# Editing an antibody against a hemerythrin domain

A glutamate near the start of a helix stood out in this site, with the starting antibody meeting it through both a salt bridge and hydrogen bonds. It belonged to the target, a hemerythrin HHE cation binding domain-containing protein from Eubacteriales.

Target sequence: METMEMIHKEHRNIEAVLRVLKKEIVSLAIDQRVDKVMWAMSLAFIKDSVIDFHHLREREYFREYKLISLYESSSEMLHTITEYHELVKFQYNKLVECWNLYQEGQTLARFNVMEEGEKLIHLLGASMLLEEKLFNLTTHECIVK

Starting antibody Fv: VH: QVQLQESGPGLVKPSETLSLTCTVSGFPVSRLAIHWVRQAPGKGLEWLGVIENSDYKYYNTPFTSRLTISVDTSKNQFSLKLSSVTAADTAVYYCARLGVSRGNHWGQGTLVTVSS VL: EIVLTQSPDFQSVTPKEKVTITCRASQSVYIDLHWYQQKPDQSPKLLIKHAFTLMSGIPSRFSGSGSGTDFTLTINSLEAEDAATYYCQQSLSDPKTFGQGTKLEIK

Computed backbone of the complex, before any changes:
């Protein structure tokens, strides 16, 4: 499955960017240190490569399998994945808002950046975990299941 | 709208087998994942296991040797059997859909008392 | 198995006060953590899904927060009808698990 292999590689890339973002959030919150290039690159990647590309491709891929799924647990996972993708957009916007306030001089906004950033990172991690579980179900003949 | 209703004997003697049914209305059982959860008097919720689409089953570790969960699609029912019961198995037993996106539905629960 | 530990086990609360209940997971459940309310002689009722999303029909005085291993359920202004036992539940993996419960009573 070429599309599935590409999605797995994209998850590894997303994980790498999330590790960078988490490091930048901690540096900001604790040391008030900012790498503006790393912030710009991380935020652009999440917007352009994850929200506006990876998530759209995943939903398109899963839509084809939704019609042949006989398991409520698979339908529940797909519905949850769709909800996570919407929540990611919401949390991304909240993070950008807090980040802009910090850059405009509101130094206490760094704690909001940490809070909203941690929510976004955990949400993306949860989404990828469920997405990979669903991928395994769609490509595997499961006698137990 | 999916509705779930547990039924069973109410009283079971020690060492015997507890047998319960979960009758489903409003949706075919072949399309459902049904969980069994129990609650001893005054205690918390304890997850027992799940069956989905007649063939996927998972039993919580303490019950793997005593618990059987099954489905009868012709009667639109799920069943639970728990063998070799003791007083510790006295509880209210629930069948439930535990989805949070597509459906969260619980039966009313049925009390099973294990006593001589 | 993912163990969920709630705190406190019991709380007696004056109406209109803020109530906070915590749930700690033995490993990360990301946001696959849900909150249930159970009143005496009733089945559990789902209040909050995915750590912080209120179910339809649930009053806005209820809120949830947290991710990973530490979660909080908050009732900002307790009402008499909120006297119940509250459970957290994780849906990340089988076996599904519940916290031991937190019983709230009204003073």
């Amino acid at each position: 499955m070429e599309t599935m292999e590409m999605i797995h590689k994209e998850h590894r890339n997303i994980e790498a960017v999330l590790r960078v973002l988490k490091k930048e959030i901690v540096s900001l919150a604790i040391d008030q240190r900012v790498d503006k290039v790393m912030w710009a690159m991380s935020l652009a990647f999440i917007k352009d490569s994850v929200i506006d590309f990876h998530h759209l491709r995943e939903r398109e891929y899963f839509r084809e399998y939704k019609l042949i799924s006989l398991y409520e647990s698979s339908s529940e996972m797909l519905h949850t994945i769709t909800e996570y993708h919407e929540l990611v957009k919401f949390q991304y916007n909240k993070l950008v808002e807090c980040w802009n306030l910090y850059q405009e001089g509101q130094t206490l906004a760094r704690f909001n950046v940490m809070e909203e950033g941690e929510k976004l990172i955990h949400l993306l991690g949860a989404s990828m975990l469920l997405e990979e579980k669903l991928f395994n179900l769609t490509t595997h003949e499961c006698i137990v299941k | 709208q999916v509705q779930l209703q547990e039924s069973g004997p109410g009283l079971v003697k020690p060492s015997e087998t507890l047998s319960l049914t979960c009758t489903v209305s409003g949706f075919p059982v072949s399309r459902l994942a049904i969980h069994w959860v129990r609650q001893a008097p005054g205690k918390g919720l304890e997850w027992l296991g799940v069956i989905e689409n007649s063939d996927y089953k998972y039993y919580n570790t303490p019950f793997t040797s005593r618990l059987t969960i099954s489905v009868d699609t012709s009667k639109n029912q799920f069943s639970l059997k728990l063998s070799s019961v003791t007083a510790a198995d006295t509880a209210v037993y629930y069948c439930a859909r535990l989805g949070v996106s597509r459906g969260n539905h619980w039966g009313q629960g049925t009390l099973v008392t294990v006593s001589s | 198995e993912i163990v969920l530990t709630q705190s406190p086990d019991f709380q007696s609360v004056t109406p209109k006060e803020k109530v906070t209940i915590t749930c700690r997971a033995s490993q990360s459940v990301y946001i696959d953590l849900h909150w249930y309310q159970q009143k005496p002689d009733q089945s559990p009722k789902l209040l909050i899904k995915h750590a912080f999303t209120l179910m339809s029909g649930i009053p806005s005085r209820f809120s949830g927060s947290g991710s990973g291993t530490d979660f909080t359920l908050t009732i900002n202004s307790l009402e008499a009808e909120d006297a119940a036992t509250y459970y957290c539940q994780q849906s990340l993996s089988d076996p599904k698990t519940f916290g031991q419960g937190t019983k709230l009573e009204i003073k």

All structures and binding outcomes here were computed, not measured in a laboratory. Binder residues are marked HC (heavy chain) or LC (light chain), and unmarked residues are the target's. Numbering runs sequentially along each chain, not by an antibody scheme. Each mutant was made from and compared with the working design, the best so far.

## HC leucine 32 to serine and HC glycine 99 to glutamate

With HC leucine 32 changed to serine and HC glycine 99 to glutamate, the mutant was predicted to bind about as strongly as the starting design. HC position 32 only grazed Glu72 either way. HC Glu99 packed against Glu72, Ser73 and Glu76, but placing its negative charge beside two others may have offset that gain. Neither edit was kept.

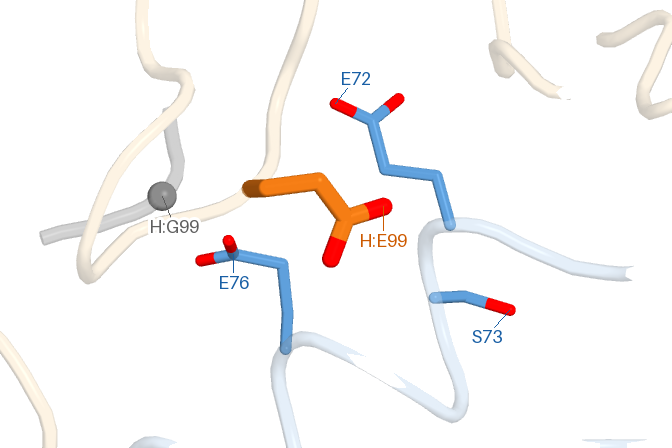
HC glycine 99 to glutamate, old in gray and new in orange, with target Glu72, Ser73 and Glu76 in blue. Each close-up shows one of several predicted models, with close polar atoms joined by dashes; a bond that most other predictions lack is treated as absent in the text.

## LC histidine 50 to glutamate

Were LC histidine 50 changed to glutamate, the target was expected to be held more weakly. The histidine had rested against Thr80 and Tyr84, whereas glutamate reached only Tyr84. An acid probably also sat poorly near Glu83. The histidine stayed.

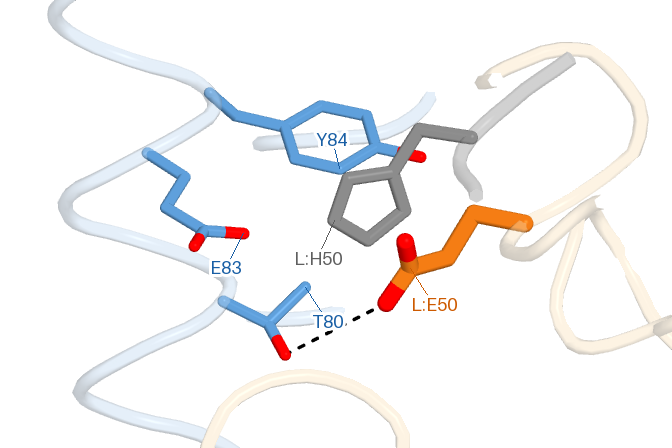
LC histidine 50 to glutamate, with Thr80, Glu83 and Tyr84.

## HC arginine 31 to lysine and HC valine 100 to threonine

When HC arginine 31 to lysine and HC valine 100 to threonine were applied, predicted binding stayed about flat. HC position 31 still only brushed Glu72. HC position 100 hydrogen-bonded to Glu76 through its backbone, which threonine could do as readily as valine. The pair was set aside.

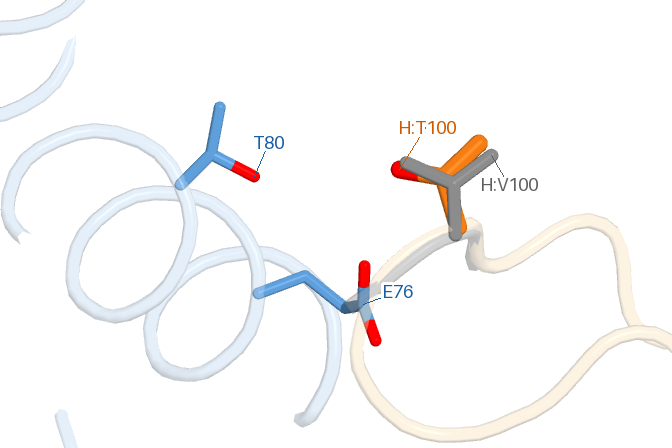
HC valine 100 to threonine, with Glu76 and Thr80.

## LC isoleucine 31 to valine

LC isoleucine 31 to valine was predicted to strengthen binding greatly. Isoleucine had touched Tyr84 and Ala126; valine kept Tyr84 and exchanged Ala126 for His122 and Leu123. Being one carbon smaller may have let it settle better between the helices. This became the working design.

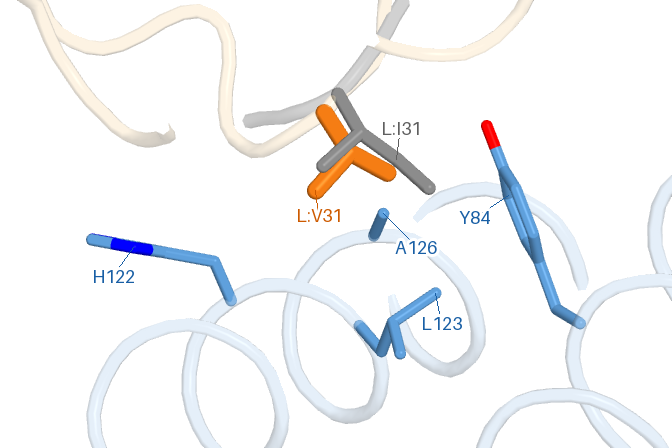
LC isoleucine 31 to valine, with Tyr84, His122, Leu123 and Ala126.

## LC phenylalanine 52 to isoleucine

The mutant carrying LC phenylalanine 52 to isoleucine was predicted to bind more weakly than the working design. The ring had lain against Leu87 and Leu123, while isoleucine found no lasting contact. This hydrophobic patch apparently required the ring's reach, and phenylalanine stayed.

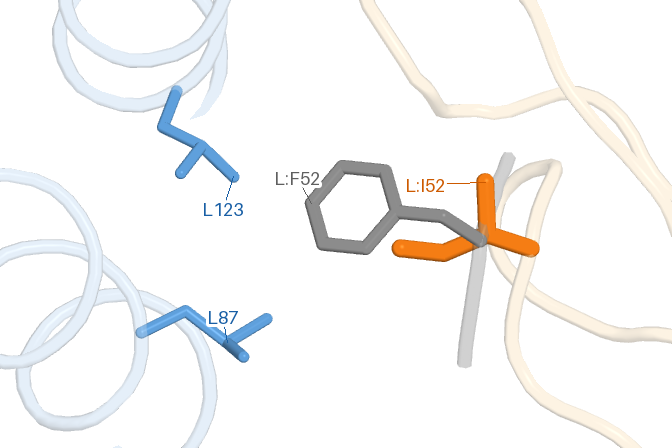
LC phenylalanine 52 to isoleucine, with Leu87 and Leu123.

## HC arginine 31 to lysine and HC alanine 33 to methionine

With HC arginine 31 to lysine and HC alanine 33 to methionine, a tighter hold on the target was expected. HC Lys31 now touched Leu70 and made a backbone-to-backbone hydrogen bond with Glu72. HC Met33 kept alanine's backbone bond to Glu72 and added packing against Ser73. The lysine had appeared earlier in a neutral pair, but methionine was never tried alone, so credit remained shared. Both were carried forward.

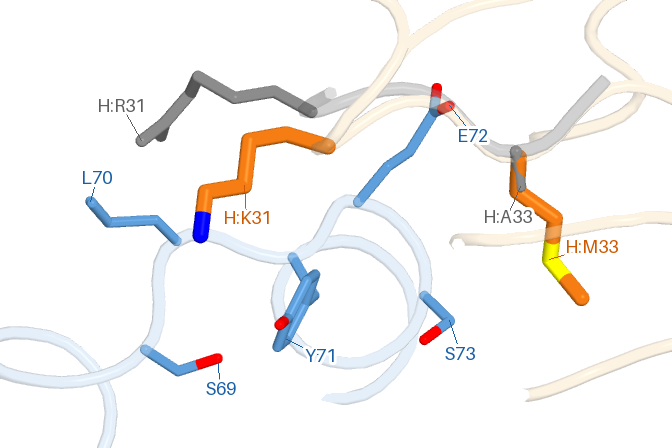
HC arginine 31 to lysine and HC alanine 33 to methionine, with Leu70, Glu72 and Ser73.

## HC asparagine 53 to valine and LC tyrosine 30 to serine

After HC asparagine 53 to valine and LC tyrosine 30 to serine, predicted binding fell sharply. Valine could not replace asparagine's hydrogen bond to Tyr71. The tyrosine had covered His122, Gly125, Ala126 and Leu129, a surface the small serine hardly reached. Either loss could have mattered, and both edits were dropped.

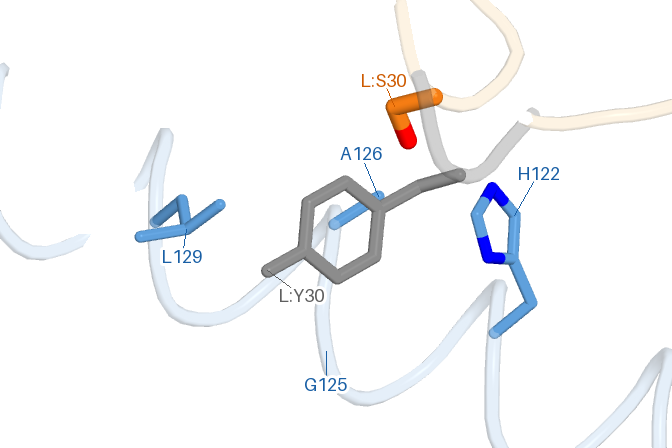
LC tyrosine 30 to serine, with His122, Gly125, Ala126 and Leu129.

## LC tyrosine 30 to arginine

LC tyrosine 30 to arginine was predicted to weaken binding greatly. Arginine still reached Gly125, Ala126 and Leu129 but missed His122, and HC Lys31 lost its hold on Leu70 and Glu72. Glycine and alanine leave a shallow patch on a helix, which probably suited a flat ring better than a flexible, charged chain. Tyrosine stayed.

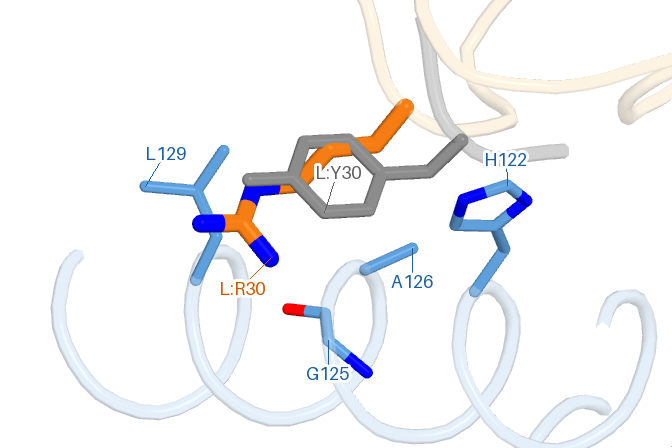
LC tyrosine 30 to arginine, with His122, Gly125, Ala126 and Leu129.

## HC valine 100 to lysine and LC lysine 49 to asparagine

Combining HC valine 100 to lysine with LC lysine 49 to asparagine gave a mutant predicted to bind more weakly. HC Lys100 preserved the backbone bond to Glu76, but the shorter, neutral LC Asn49 gave up a salt bridge to Glu83. That seemed the likelier cause, though it was not isolated. Neither edit was kept.

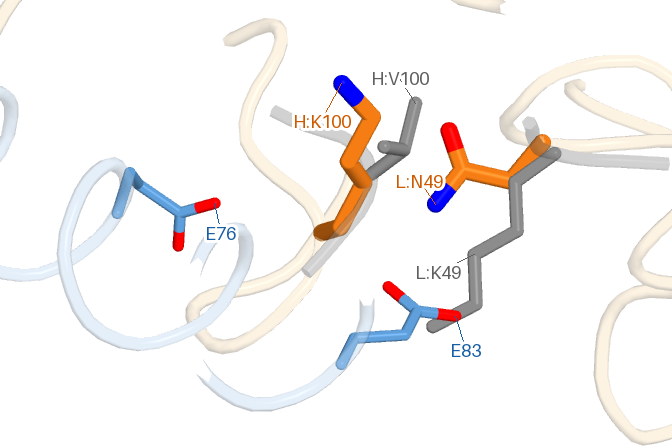
HC valine 100 to lysine and LC lysine 49 to asparagine, with Glu76 and Glu83.

## HC arginine 97 to tyrosine and LC leucine 92 to valine

Were HC arginine 97 to tyrosine and LC leucine 92 to valine adopted, the target was expected to be held about equally tightly. Tyrosine replaced the salt bridge to Glu72 with a hydrogen bond and packing. Other HC residues lost bonds to Glu72 or gained packing on it, perhaps evening things out. LC Leu92 had only skimmed Leu129, so valine had little to lose. The working design stood.

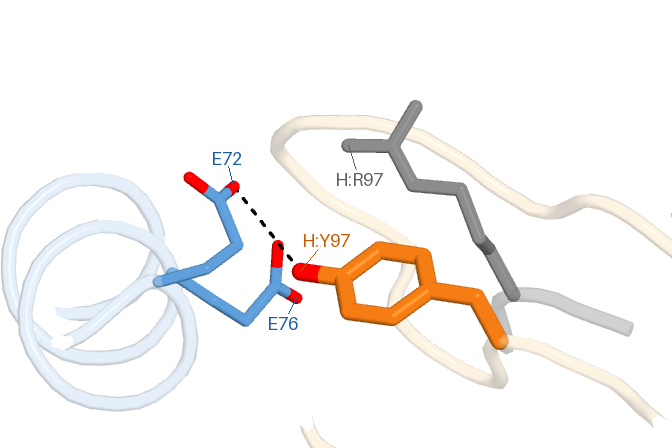
HC arginine 97 to tyrosine, with Glu72 and Glu76.

## HC valine 100 to proline and LC aspartate 32 to proline

With HC valine 100 to proline and LC aspartate 32 to proline applied, computed binding stayed roughly level. HC Pro100, lacking an amide hydrogen, traded the backbone bond to Glu76 for packing, and LC Pro32 lost aspartate's bond to Tyr84. New hydrogen bonds from HC Ser101 to Glu76 and LC His50 to Tyr84 may have compensated. Neither proline was retained.

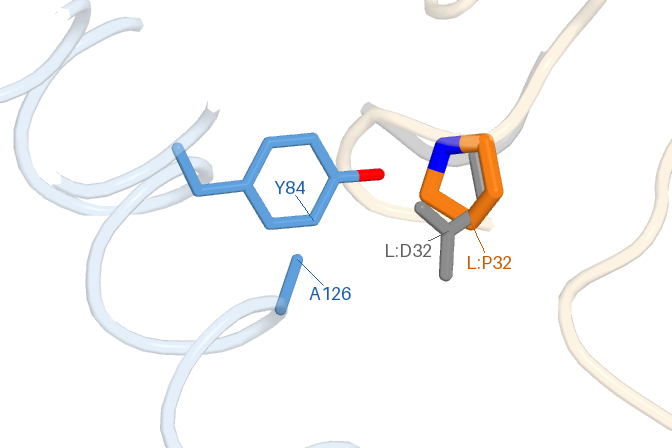
LC aspartate 32 to proline, with Tyr84 and Ala126.

## HC arginine 102 to aspartate and LC tyrosine 30 to methionine

Together, HC arginine 102 to aspartate and LC tyrosine 30 to methionine were predicted to weaken binding greatly. Arginine had engaged Ser75, Glu76 and His79; aspartate held none of them, plausibly repelled by Glu76. The binder shifted, with LC Met30 lying against Tyr84, Ala126 and Leu130. The effects could not be separated, and both edits were discarded.

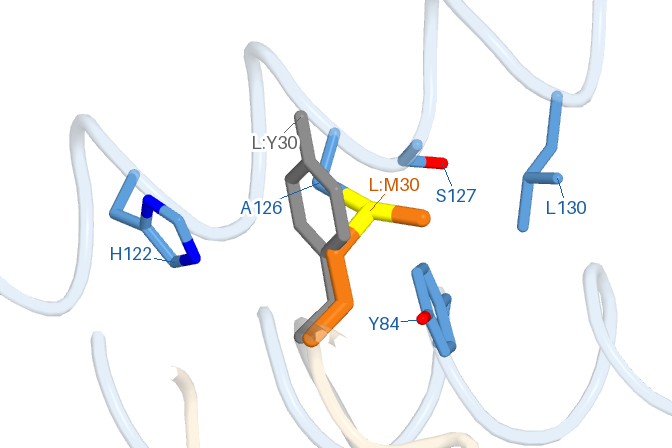
LC tyrosine 30 to methionine, with Tyr84, His122, Ala126 and Leu130, and the old binder overlaid on the new pose.

## HC arginine 97 to asparagine and HC valine 100 to histidine

The mutant with HC arginine 97 to asparagine and HC valine 100 to histidine was predicted to bind about as strongly as the working design. Again a hydrogen bond to Glu72 seemed able to stand in for the salt bridge, and HC His100 kept the backbone bond to Glu76. Neither was carried forward.

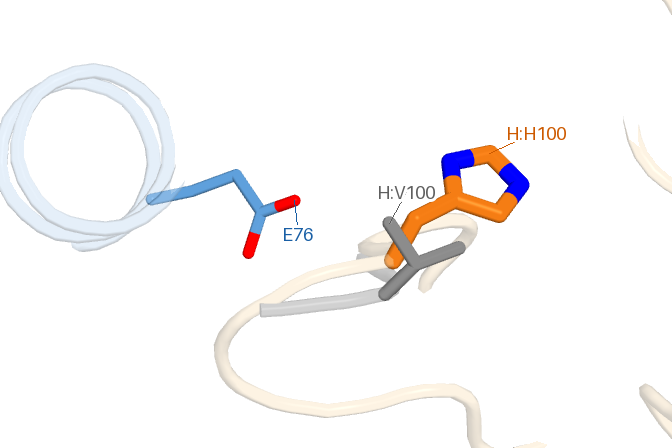
HC valine 100 to histidine, with Glu76.

## LC tyrosine 30 to aspartate and LC threonine 53 to isoleucine

With LC tyrosine 30 to aspartate and LC threonine 53 to isoleucine, a far weaker hold was expected. Of the ring's former partners, aspartate retained only Leu129. LC Ile53 gained packing on Tyr84 and Leu87, and LC Asp32 formed a salt bridge with Lys133, but these apparently could not make up the losses. The pair was dropped.

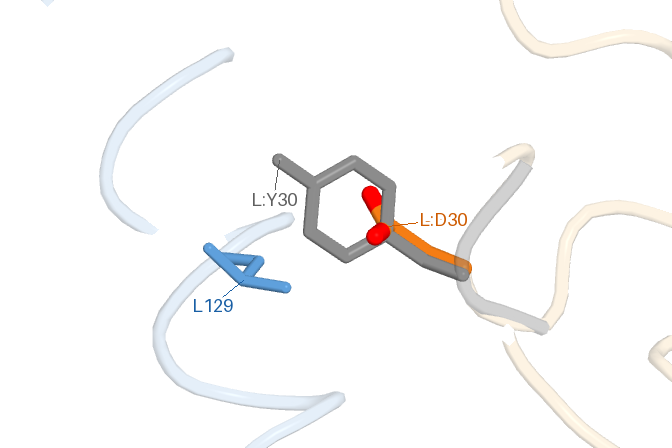
LC tyrosine 30 to aspartate, with Leu129, and the old binder overlaid on the new pose.

## HC glycine 99 to arginine and LC aspartate 32 to methionine

When HC glycine 99 to arginine and LC aspartate 32 to methionine were applied, predicted binding went up. HC Arg99 packed against Glu72 and Glu76, where positive charge plausibly fitted better than the earlier glutamate. LC Met32 exchanged a hydrogen bond to Tyr84 for hydrophobic contact with Ala126 and Leu130. Meanwhile LC His50 bonded to Glu83 and Tyr84 and HC Arg102 gained a salt bridge to Glu76, although HC Lys31 lost its grip on Leu70 and Glu72. Both edits entered the working design, their separate shares unknown.

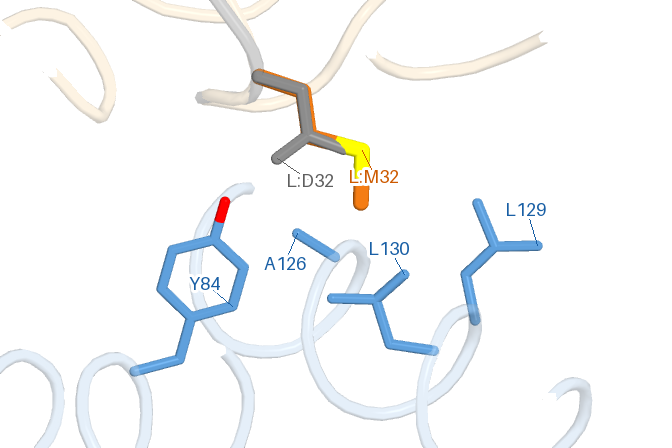
LC aspartate 32 to methionine, with Tyr84, Ala126, Leu129 and Leu130.

## HC lysine 31 to serine

HC lysine 31 to serine was predicted to leave binding essentially unchanged. Both residues made only glancing contact with Glu72, suggesting that the long side chain contributed little here. Lysine stayed.

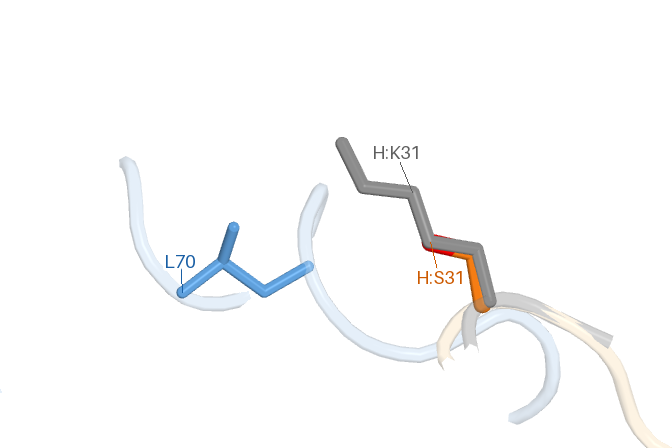
HC lysine 31 to serine, with Leu70.

## HC glutamate 52 to leucine and HC arginine 102 to lysine

The mutant bearing HC glutamate 52 to leucine and HC arginine 102 to lysine was predicted to bind far more weakly. HC Glu52 had hydrogen-bonded to Ser73 and the backbone of Glu72 and Ser73, which leucine's side chain could not do. Lysine kept the charge but not the broad guanidinium group of the arginine that had met Ser75, Glu76 and His79. The mutant could not be placed reliably on the target, so its contacts offered no explanation. Neither edit was kept.

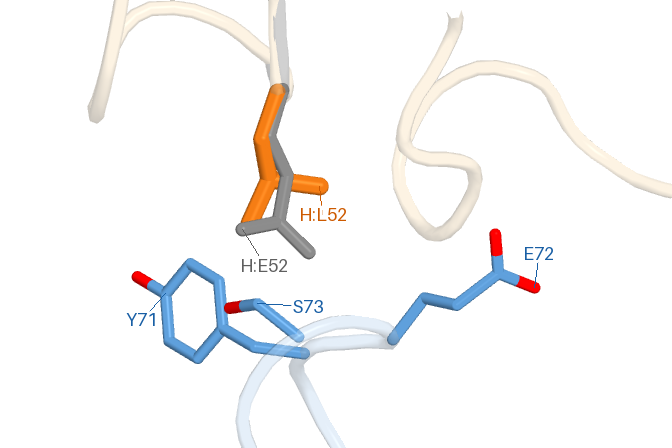
HC glutamate 52 to leucine, with Tyr71, Glu72 and Ser73, and the mutant overlaid on the earlier design's pose.

## The final design and what the target favored

The best design overall: VH: QVQLQESGPGLVKPSETLSLTCTVSGFPVSKLMIHWVRQAPGKGLEWLGVIENSDYKYYNTPFTSRLTISVDTSKNQFSLKLSSVTAADTAVYYCARLRVSRGNHWGQGTLVTVSS VL: EIVLTQSPDFQSVTPKEKVTITCRASQSVYVMLHWYQQKPDQSPKLLIKHAFTLMSGIPSRFSGSGSGTDFTLTINSLEAEDAATYYCQQSLSDPKTFGQGTKLEIK

It carried HC Lys31, HC Met33, HC Arg99, LC Val31 and LC Met32, and was predicted to bind far better than the start, with a confidently modelled interface.

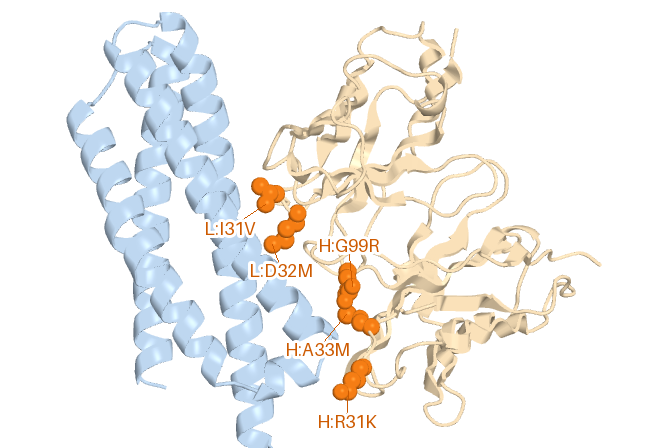
The final complex, with the target pale blue, the binder pale orange and side chains that differ from the start as orange spheres.

Along the acidic stretch from Tyr71 to Glu83, the predictions favored hydrogen bonding and positive charge: HC Arg99 and HC Arg102 at Glu76, and LC Lys49 and LC His50 at Glu83. HC Glu52 was an acid with suitable partners, bonding around Ser73 beside the packing of HC Met33. Most of this evidence came from paired edits. HC positions 31 and 100 appeared tolerant, and HC position 97 accepted other hydrogen-bond donors.

Across Tyr84, Leu87 and the helix from His122 to Leu130, the predictions favored closely fitted hydrophobic shapes: aromatic rings at LC positions 30 and 52, a compact valine at LC position 31 and, alongside HC Arg99, methionine at LC position 32. They argued against removing either ring or putting an acid at LC position 50 and, less directly, against replacing LC Lys49, HC Glu52 or HC Arg102.